Nanobody mutants against a Sinorhizobium AraC family transcriptional regulator

The target is a transcriptional regulator of the AraC family from Sinorhizobium; the chain shown may be one domain of it.
Target sequence: MVQDSCDLLAQQVDQKITLSKLARMIGTNRTTLVNRFEASFNCGPMTWLRHYRMTLAAGSLRNGHESVATVAESLGYENSNNFSTAFKAFHGLSPLRYRKMVAGREKPA
Starting nanobody sequence: QVQLQESGGGLVQPGGSLRLSCAASGSISNVFLMGWYRQTPGNQRELVATIYSRGTTVYADSLKGRFTISRENAENTVYLQMNSLKPEDTAIYYCKYVAPASRDDFANYWGQGTQVTVSS

Co-folded model of the target and the binder:
Amino acid sequence: MVQDSCDLLAQQVDQKITLSKLARMIGTNRTTLVNRFEASFNCGPMTWLRHYRMTLAAGSLRNGHESVATVAESLGYENSNNFSTAFKAFHGLSPLRYRKMVAGREKPA
Amino acid sequence: QVQLQESGGGLVQPGGSLRLSCAASGSISNVFLMGWYRQTPGNQRELVATIYSRGTTVYADSLKGRFTISRENAENTVYLQMNSLKPEDTAIYYCKYVAPASRDDFANYWGQGTQVTVSS
């Protein structure tokens, strides 16, 4: 259940997905799903998804050349300001500054 | 309350090595991200290295492979092995954890910092 839910969330990382939709796709109810995630991760599925999106964001900024706005959109954020705020809260620095520190000089803009 | 404490800092000669460690006091589990940051006077805190719960690591490009981040099996301890140290590595080094705070949120935890000084 939990592993299948994580796999499904990862496959749909760029999509708007709700707890109700996830539970239905897995064949369970919301309460059971949340309880299983809390036992495994000490958080709910939607909080797990937020952390996963932040992990992918870091990878995209390190390895890719797309704008911050494009990276935000690819991870399901409608607003690049909301993405930048969440990124800074999670990683400790803005997306643009993060890219400067972790992307090599030989990577084109 | 979770508190982080760094250790392993000190004075070292150029070319030397240090190993920093960071341990959490209190109950903390399922840490999403552990990381090391450093700061010199008058400058913004900069990323050194991060390690994610699934083992992926990220390093500041300027380190050129001289540092290695790792985490212990208990998931509550992170290390920074610092090799080939240079005077420009002199800074206060901070650890940071990101972990669940509630069903719907996570929190950032910062250490108080440990001084690393590289000079002959």
Structures and outcomes alike were computed, the outcomes from a model's own rating of each interface, and nothing here was measured. Residues are numbered sequentially along each chain.

The first mutant carried P100N and D104P, both in CDR3, and was predicted to be a much weaker binder than the starting design. In the start, P100 packed against target N42 and C43, while the backbone of D104 hydrogen-bonded to target R50. The model could not place the mutant with confidence, so there were no new contacts to read. Proline's stiff backbone may have disturbed the loop at 104, but the two edits were not separated. The starting design stayed the best design so far.

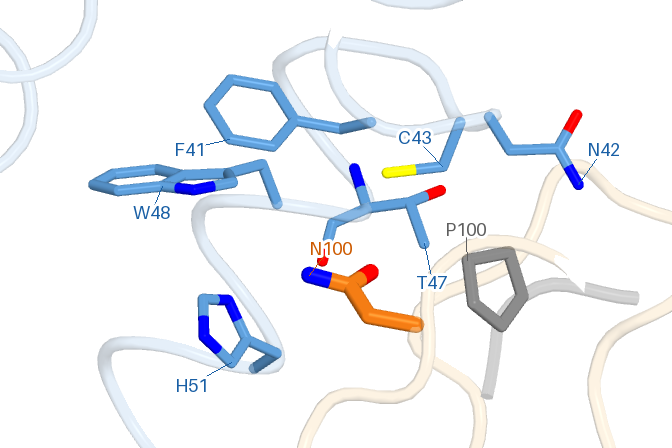
P100N, in orange over the gray original side chain, laid onto the earlier design's pose near target N42 and C43 in blue. Here and below, any dashes link polar atoms that lie close in one sampled model; a bond that most other predictions lack is treated as absent in the text.

The next mutant combined S29D in CDR1 with S102N and F106P in CDR3. The modeled complex suggested that this set greatly loosened binding compared with the best design so far. F106 had been packed against target T47, R50 and F90, whereas S29 and S102 only grazed the target around N42. No reliable pose came out for the mutant. A likely factor was the loss of phenylalanine's bulk, since proline is much smaller, though the other edits could have contributed. None of the three was kept.

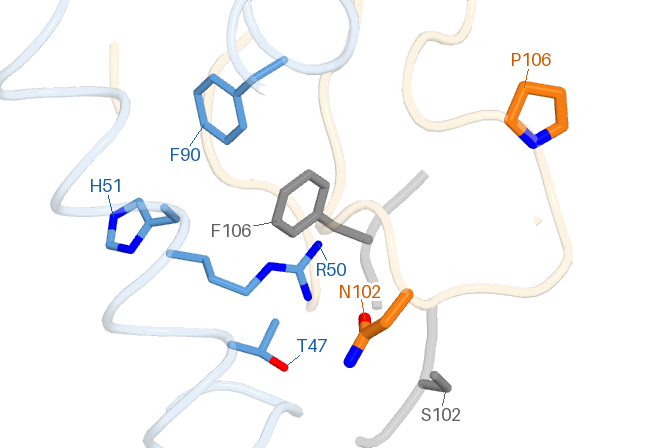
F106P and S102N laid onto the earlier design's pose, with target T47, R50, H51 and F90.

S29D came up again, this time with D104N and D105S in CDR3. Were the binder to carry these three, its affinity for the target would be expected to fall sharply. In the best design so far, D104 made its backbone hydrogen bond to target R50, D105 lightly touched T47 and R50, and S29 brushed N42. The mutant's pose was again too uncertain to interpret. The old contacts at these positions were mostly slight and do not explain so large a drop. The edits were dropped.

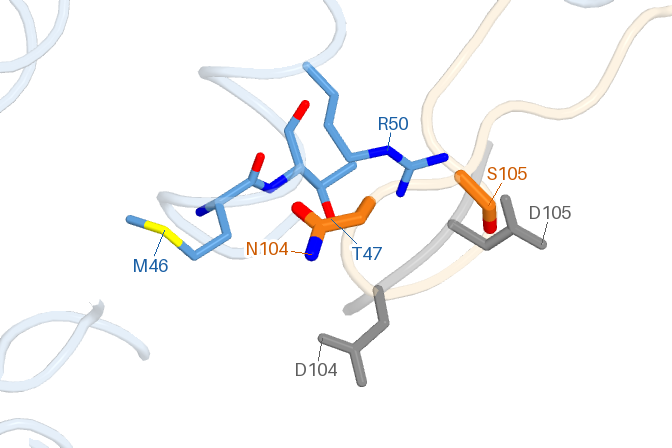
D104N and D105S laid onto the earlier design's pose, beside target M46, T47 and R50.

N30Q in CDR1 was paired with Y59F in CDR2. What the pair did to predicted binding was weaken it, by a large margin. N30 had packed on target F41, and Y59 had made only a faint contact with V102. The model gave no dependable pose for the mutant. Glutamine is longer than asparagine and may have fitted less well beside F41, while Y59F removed only a hydroxyl; neither edit was tested alone. The best design so far did not change.

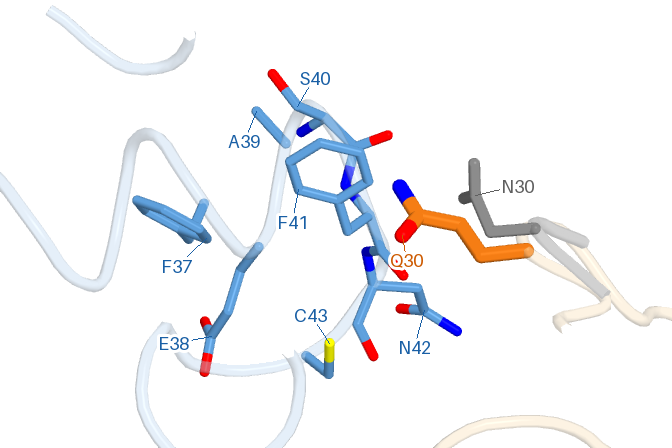
N30Q laid onto the earlier design's pose, near target E38, F41, N42 and C43.

The next mutant held T56D in CDR2 with A101E and N108Y in CDR3. The predicted binding call for this set against the target was a large gain. N108 had hydrogen-bonded to the backbone of target A89; Y108 packed on A89 instead. Elsewhere, Y37 in the framework now packed on target H91 and G92, and K96 hydrogen-bonded to the backbone of A89. Positions 56 and 101 had no steady target contact before or after. Tyrosine's larger aromatic surface probably helped at A89, but the edits arrived together. All three were carried forward, making this the best design so far.

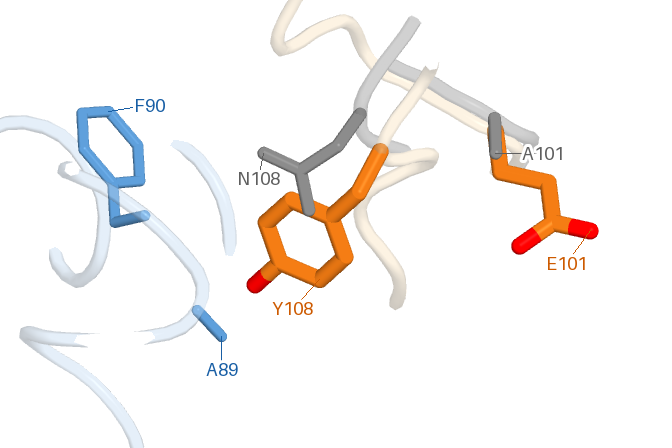
N108Y and A101E, with target A89 and F90.

L33T in CDR1 was then tried with D105Q and F106Q in CDR3. This mutant was predicted to be a much weaker binder than the best design so far. L33 had packed on target F90, and F106 on T47, R50, H51 and F90, while D105 only touched T47 and R50. No trustworthy pose was obtained. Two greasy side chains had been exchanged for polar ones next to aromatic F90, which probably hurt, though the share of each edit is unknown. None was kept.

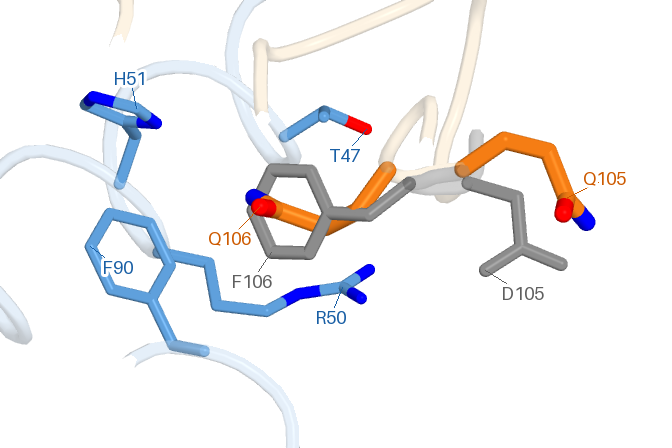
F106Q and D105Q, with target T47, R50, H51 and F90.

F32I in CDR1 was joined by D56N and Y59E in CDR2. The modeled complex suggested that the trio loosened binding relative to the best design so far. I32 still packed on target H51, as F32 had. N56 gained a hydrogen bond and packing with target E106, and E59 formed a salt bridge with K107, both near the target's C-terminal end. In exchange, Y52 lost its packing on H91, P100 its packing on N42, and R103 its salt bridge with E38. The new polar contacts apparently did not make up for those losses. The edits were left out.

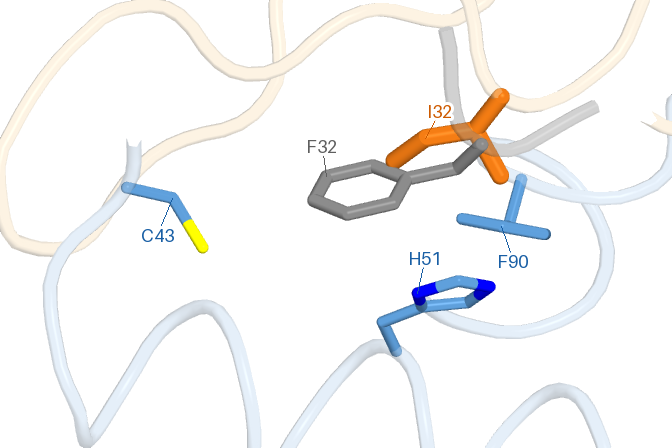
F32I, with target C43, H51 and F90.

Two CDR2 edits followed, R54S and V58D. Were the binder to carry them, its affinity for the target would be expected to rise. V58 had packed on target R62 and V102; D58 packed on R62 and Y98, formed a salt bridge with R62 and hydrogen-bonded to Y98. R54 had no steady target contact, and neither did S54. The mutant also lost Y37's packing on G92 and R103's salt bridge with E38. An acid facing a positively charged arginine is a sensible match and probably outweighed those losses. Both edits were carried forward in the new best design so far.

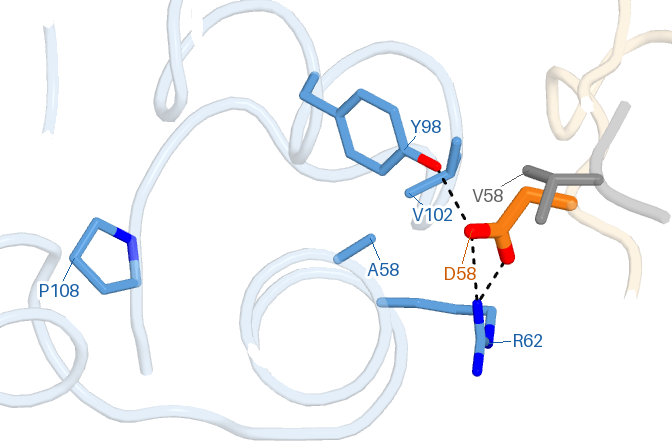
V58D, with target R62, Y98 and V102.

F32S in CDR1 came with Y59V in CDR2. What they did to predicted binding was weaken it greatly. F32 had packed on target H51, and Y59 had lightly touched M101 and V102. The model had no confidence in any pose for the mutant. Serine is small and polar, so it could not replace the broad surface that phenylalanine laid against H51; how much Y59V added is unknown. The best design so far stood.

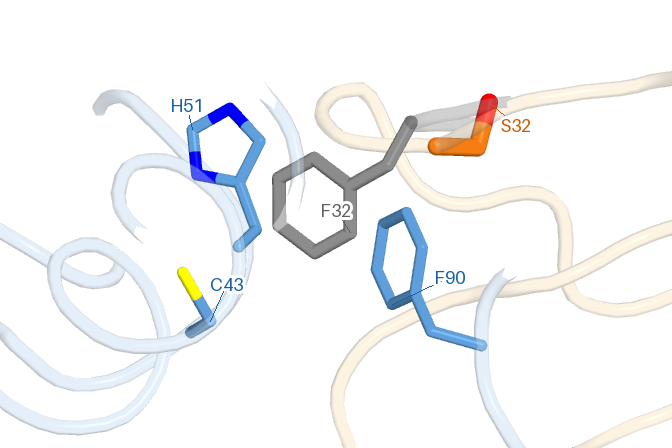
F32S laid onto the earlier design's pose, with target C43, H51 and F90.

L33I in CDR1 was combined with T57I in CDR2. The predicted binding call against the target was a loss. I33 packed on both H51 and F90, where L33 had packed on F90 alone, but T57's light touch on R62 disappeared. V31 gained packing on F41 and H51, and F32 a backbone hydrogen bond to H51. Against that, N30 lost its hydrogen bond to the backbone of F41, F32 its packing on H51, and P100 its packing on N42. Isoleucine is as greasy as leucine, so polarity does not account for the loss; the rearranged CDR1 contacts may. Neither edit was kept.

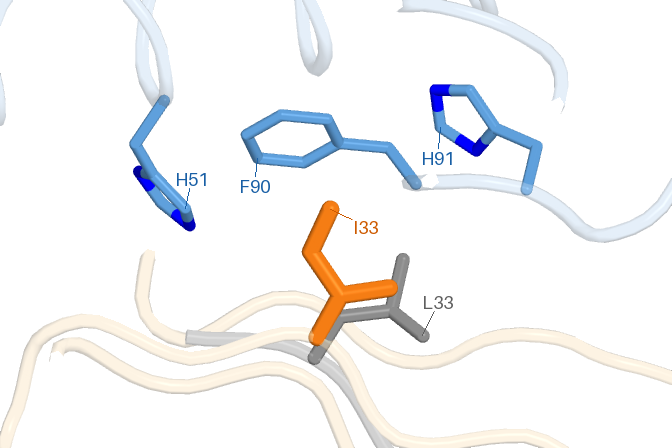
L33I, with target H51, F90 and H91.

Y59R in CDR2 was tried with D104N in CDR3. This mutant was predicted to be about equal to the best design so far in binding. R59 still only skimmed target M101 and V102, and the backbone of N104 kept the hydrogen bond to R50. Y37 regained packing on G92, and R103 its salt bridge with E38. Because the bond at 104 came from the backbone, the side chain could probably change without breaking it. With no clear gain, the edits were not carried forward.

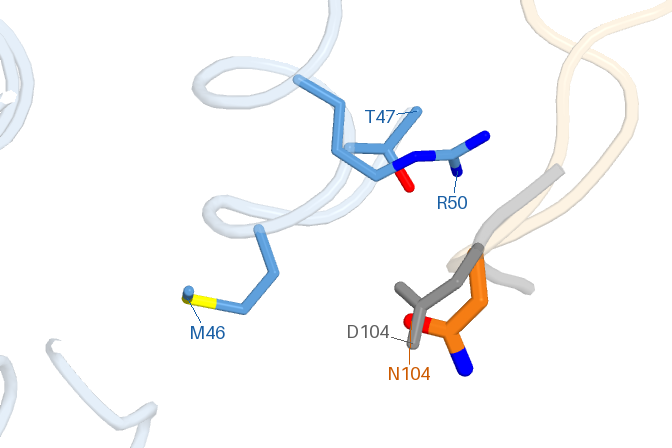
D104N, with target M46, T47 and R50.

Y52R and T57V in CDR2 were joined by Y108D in CDR3. The modeled complex suggested that this set loosened binding greatly compared with the best design so far. Y52 had packed on target T55 and H91; R52 kept only T55 and sat close to the like-charged R62. Y108 had packed on A89 and F90, while D108 merely touched A89. V57 lost T57's slight contact with R62. F32 gained packing on F90, Y37 on G92, and D105 a salt bridge with R50. Those gains probably could not offset two lost aromatic side chains and a repulsive charge. The edits were discarded.

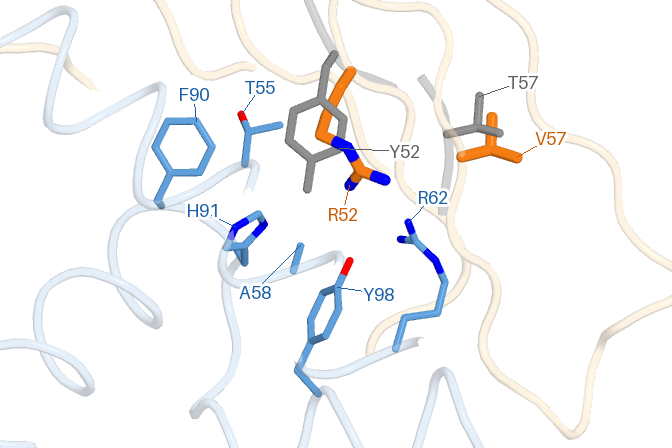
Y52R and T57V, with target T55, R62, H91 and Y98.

D58A in CDR2 was paired with Y108N in CDR3. Were the binder to carry both, its affinity for the target would be expected to fall. A58 still packed on target R62 but had neither the salt bridge nor the contacts with Y98, and N108 only grazed A89 and F90. Y37 lost its packing on H91, and K96 its hydrogen bond to the backbone of A89. F32 gained packing on F90, Y52 a hydrogen bond to H91, and R103 a salt bridge with E38. Removing the negative charge beside R62 was probably costly, although Y108N could share the blame. Neither edit was kept.

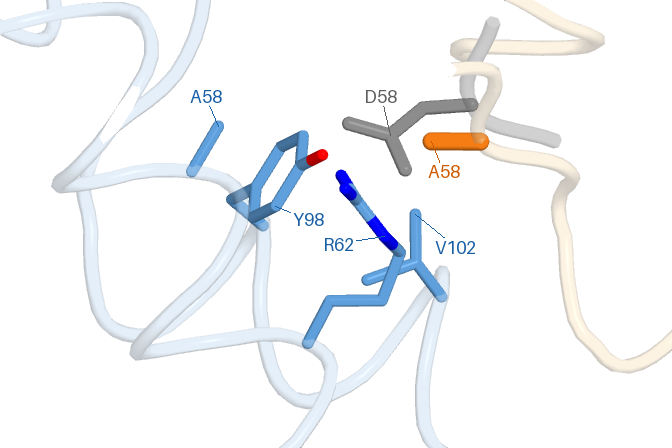
D58A, with target R62, Y98 and V102.

D58S in CDR2 was tried with V98I in CDR3. What they did to predicted binding was weaken it by a wide margin. S58 hydrogen-bonded to target R62 and Y98, but it carried no charge and so lost the salt bridge. I98 packed on F90 just as V98 had. Y37 lost its packing on H91, Q44 its packing on R97, and K96 its hydrogen bond to the backbone of A89. Polarity alone at 58 seemed a poor stand-in for an acid, with V98I an unresolved partner. The best design so far was unchanged.

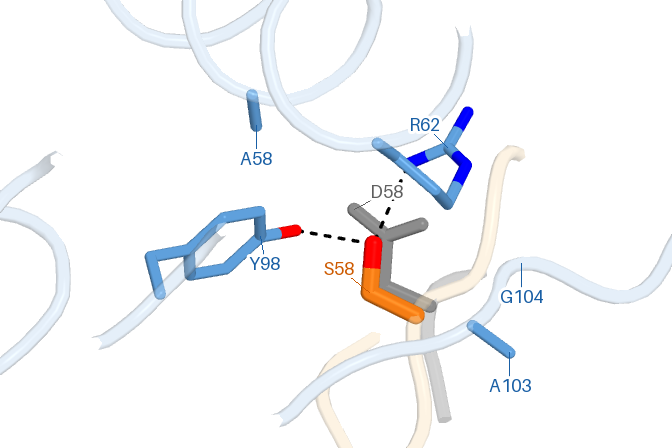
D58S, with target R62 and Y98.

Y52E and Y59W in CDR2 were combined with P100N in CDR3. The predicted binding call against the target was a large loss. Y52 had packed on target T55 and H91, P100 on N42 and C43, and Y59 had only brushed M101 and V102. The mutant's pose could not be trusted. Glutamate has no aromatic ring to set against H91, which may have mattered, but the three edits cannot be told apart. All were dropped.

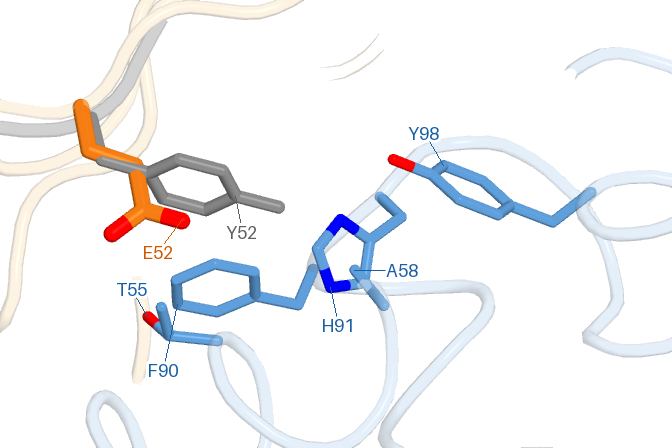
Y52E laid onto the earlier design's pose, with target T55, H91 and Y98.

D58M in CDR2 came with another V98I in CDR3. This mutant was predicted to be a much weaker binder than the best design so far. M58 packed on target A58 and R62, but the salt bridge with R62 and the contacts with Y98 were gone. I98 again held its packing on F90. Y37 lost H91, and K96 lost the backbone of A89. A greasy side chain could touch R62 but not answer its charge, which probably explains part of the drop. The edits were not kept.

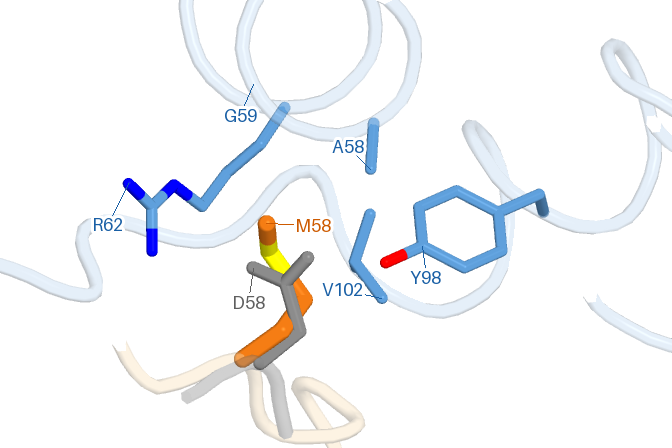
D58M, with target A58, R62 and Y98.

Two CDR3 edits came next, P100L and F106N. The modeled complex suggested that they greatly loosened binding relative to the best design so far. P100 had packed on target N42 and C43, and F106 on T47, R50, H51 and F90. No pose was firm enough to read. Asparagine is smaller and more polar than phenylalanine, a likely handicap beside F90, though P100L may also have done harm. Neither was carried forward.

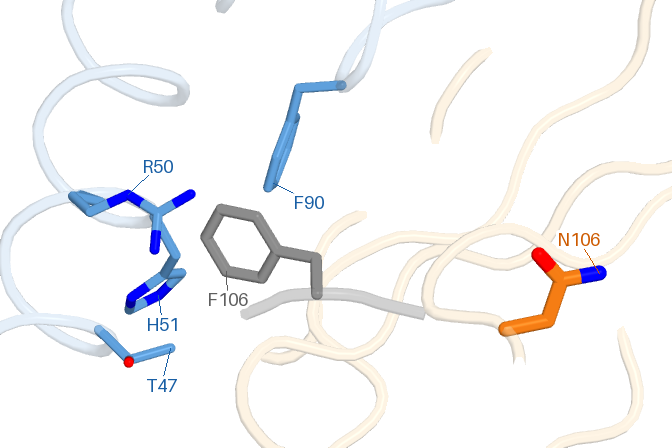
F106N laid onto the earlier design's pose, with target T47, R50, H51 and F90.

D105T and F106L, also in CDR3, were tried together. Were the binder to carry them, its affinity for the target would be expected to rise. L106 packed on target T47 and F90, giving up F106's contacts with R50 and H51. T105 touched T47 and R50 as lightly as D105 had. F32 gained packing on W48, and R103 regained its salt bridge with E38. Leucine is smaller but still greasy, so it could keep the contact with F90; which edit brought the gain is unresolved. Both were carried forward in the new best design so far.

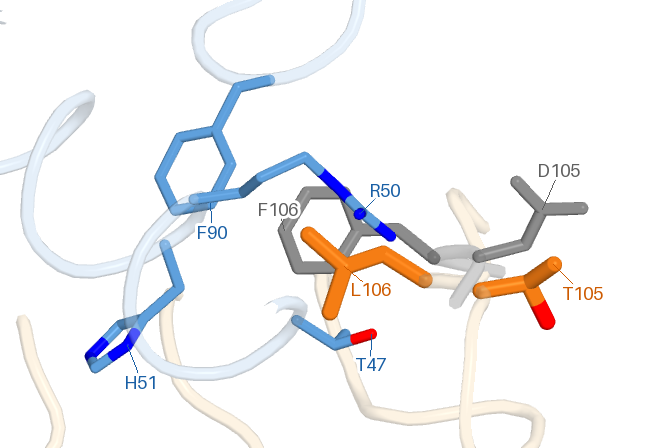
F106L and D105T, with target T47, R50, H51 and F90.

Y52K in CDR2 was tried with L106Y and Y108R in CDR3. What they did to predicted binding was weaken it greatly. Y52 had packed on target T55 and H91, L106 on T47 and F90, and Y108 on A89 and F90. The model settled on no convincing pose. Two aromatic side chains had become positively charged ones, probably a poor trade here, though L106Y may have contributed. None of the edits was kept.

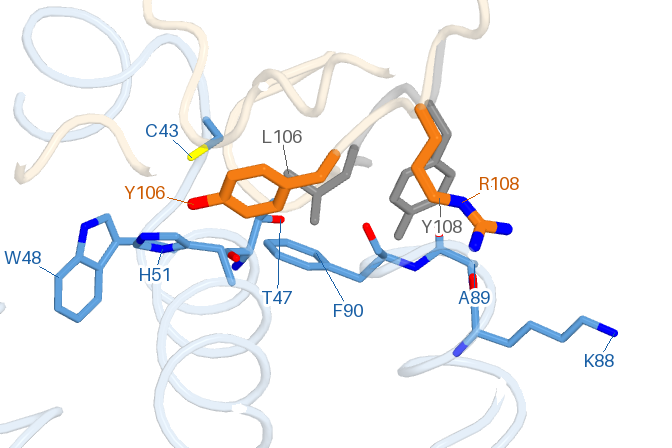
L106Y and Y108R laid onto the earlier design's pose, with target T47, H51, A89 and F90.

The overall best was therefore the mutant that added D105T and F106L. It differed from the start by R54S, T56D, V58D, A101E, D105T, F106L and N108Y, and was predicted to bind far better.
Final nanobody sequence: QVQLQESGGGLVQPGGSLRLSCAASGSISNVFLMGWYRQTPGNQRELVATIYSSGDTDYADSLKGRFTISRENAENTVYLQMNSLKPEDTAIYYCKYVAPESRDTLAYYWGQGTQVTVSS

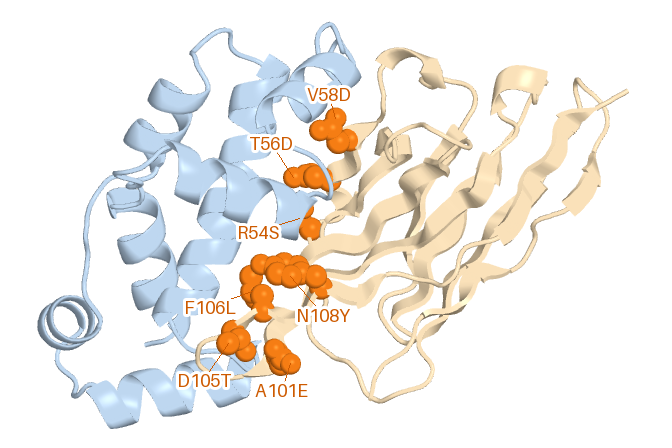
The whole final complex, target in pale blue and binder in pale orange, with the side chains that differ from the start as orange spheres.

The predictions favored a binder that set greasy and aromatic side chains around target F90 and its neighbors. In the final model, L33, V98, L106 and Y108 all packed on F90, Y108 also covered A89, and F32 packed on C43, W48 and H51. At 106, leucine did well, while proline, glutamine and asparagine appeared only in much weaker mutants, as did tyrosine. At 108, tyrosine was favored over asparagine, aspartate and arginine. Y52, against T55 and H91, was best left aromatic, since arginine, glutamate and lysine all came with large losses. These edits always had partners, so the lessons are likely rather than proven.

Position 58 called for an acid facing target R62 and Y98. Alanine, serine and methionine there all came with predicted losses, though never alone. P100, beside N42 and C43, was best left as it was. The backbone bond at 104 tolerated asparagine in one mutant, while proline there is best avoided. R103 joined E38 by a salt bridge and Q44 contacted R97, but neither was ever changed, so their importance is inferred from contacts alone. The main things to avoid were polar or charged side chains in the patch around F90, positive charge near R62, and the loss of the acid at 58.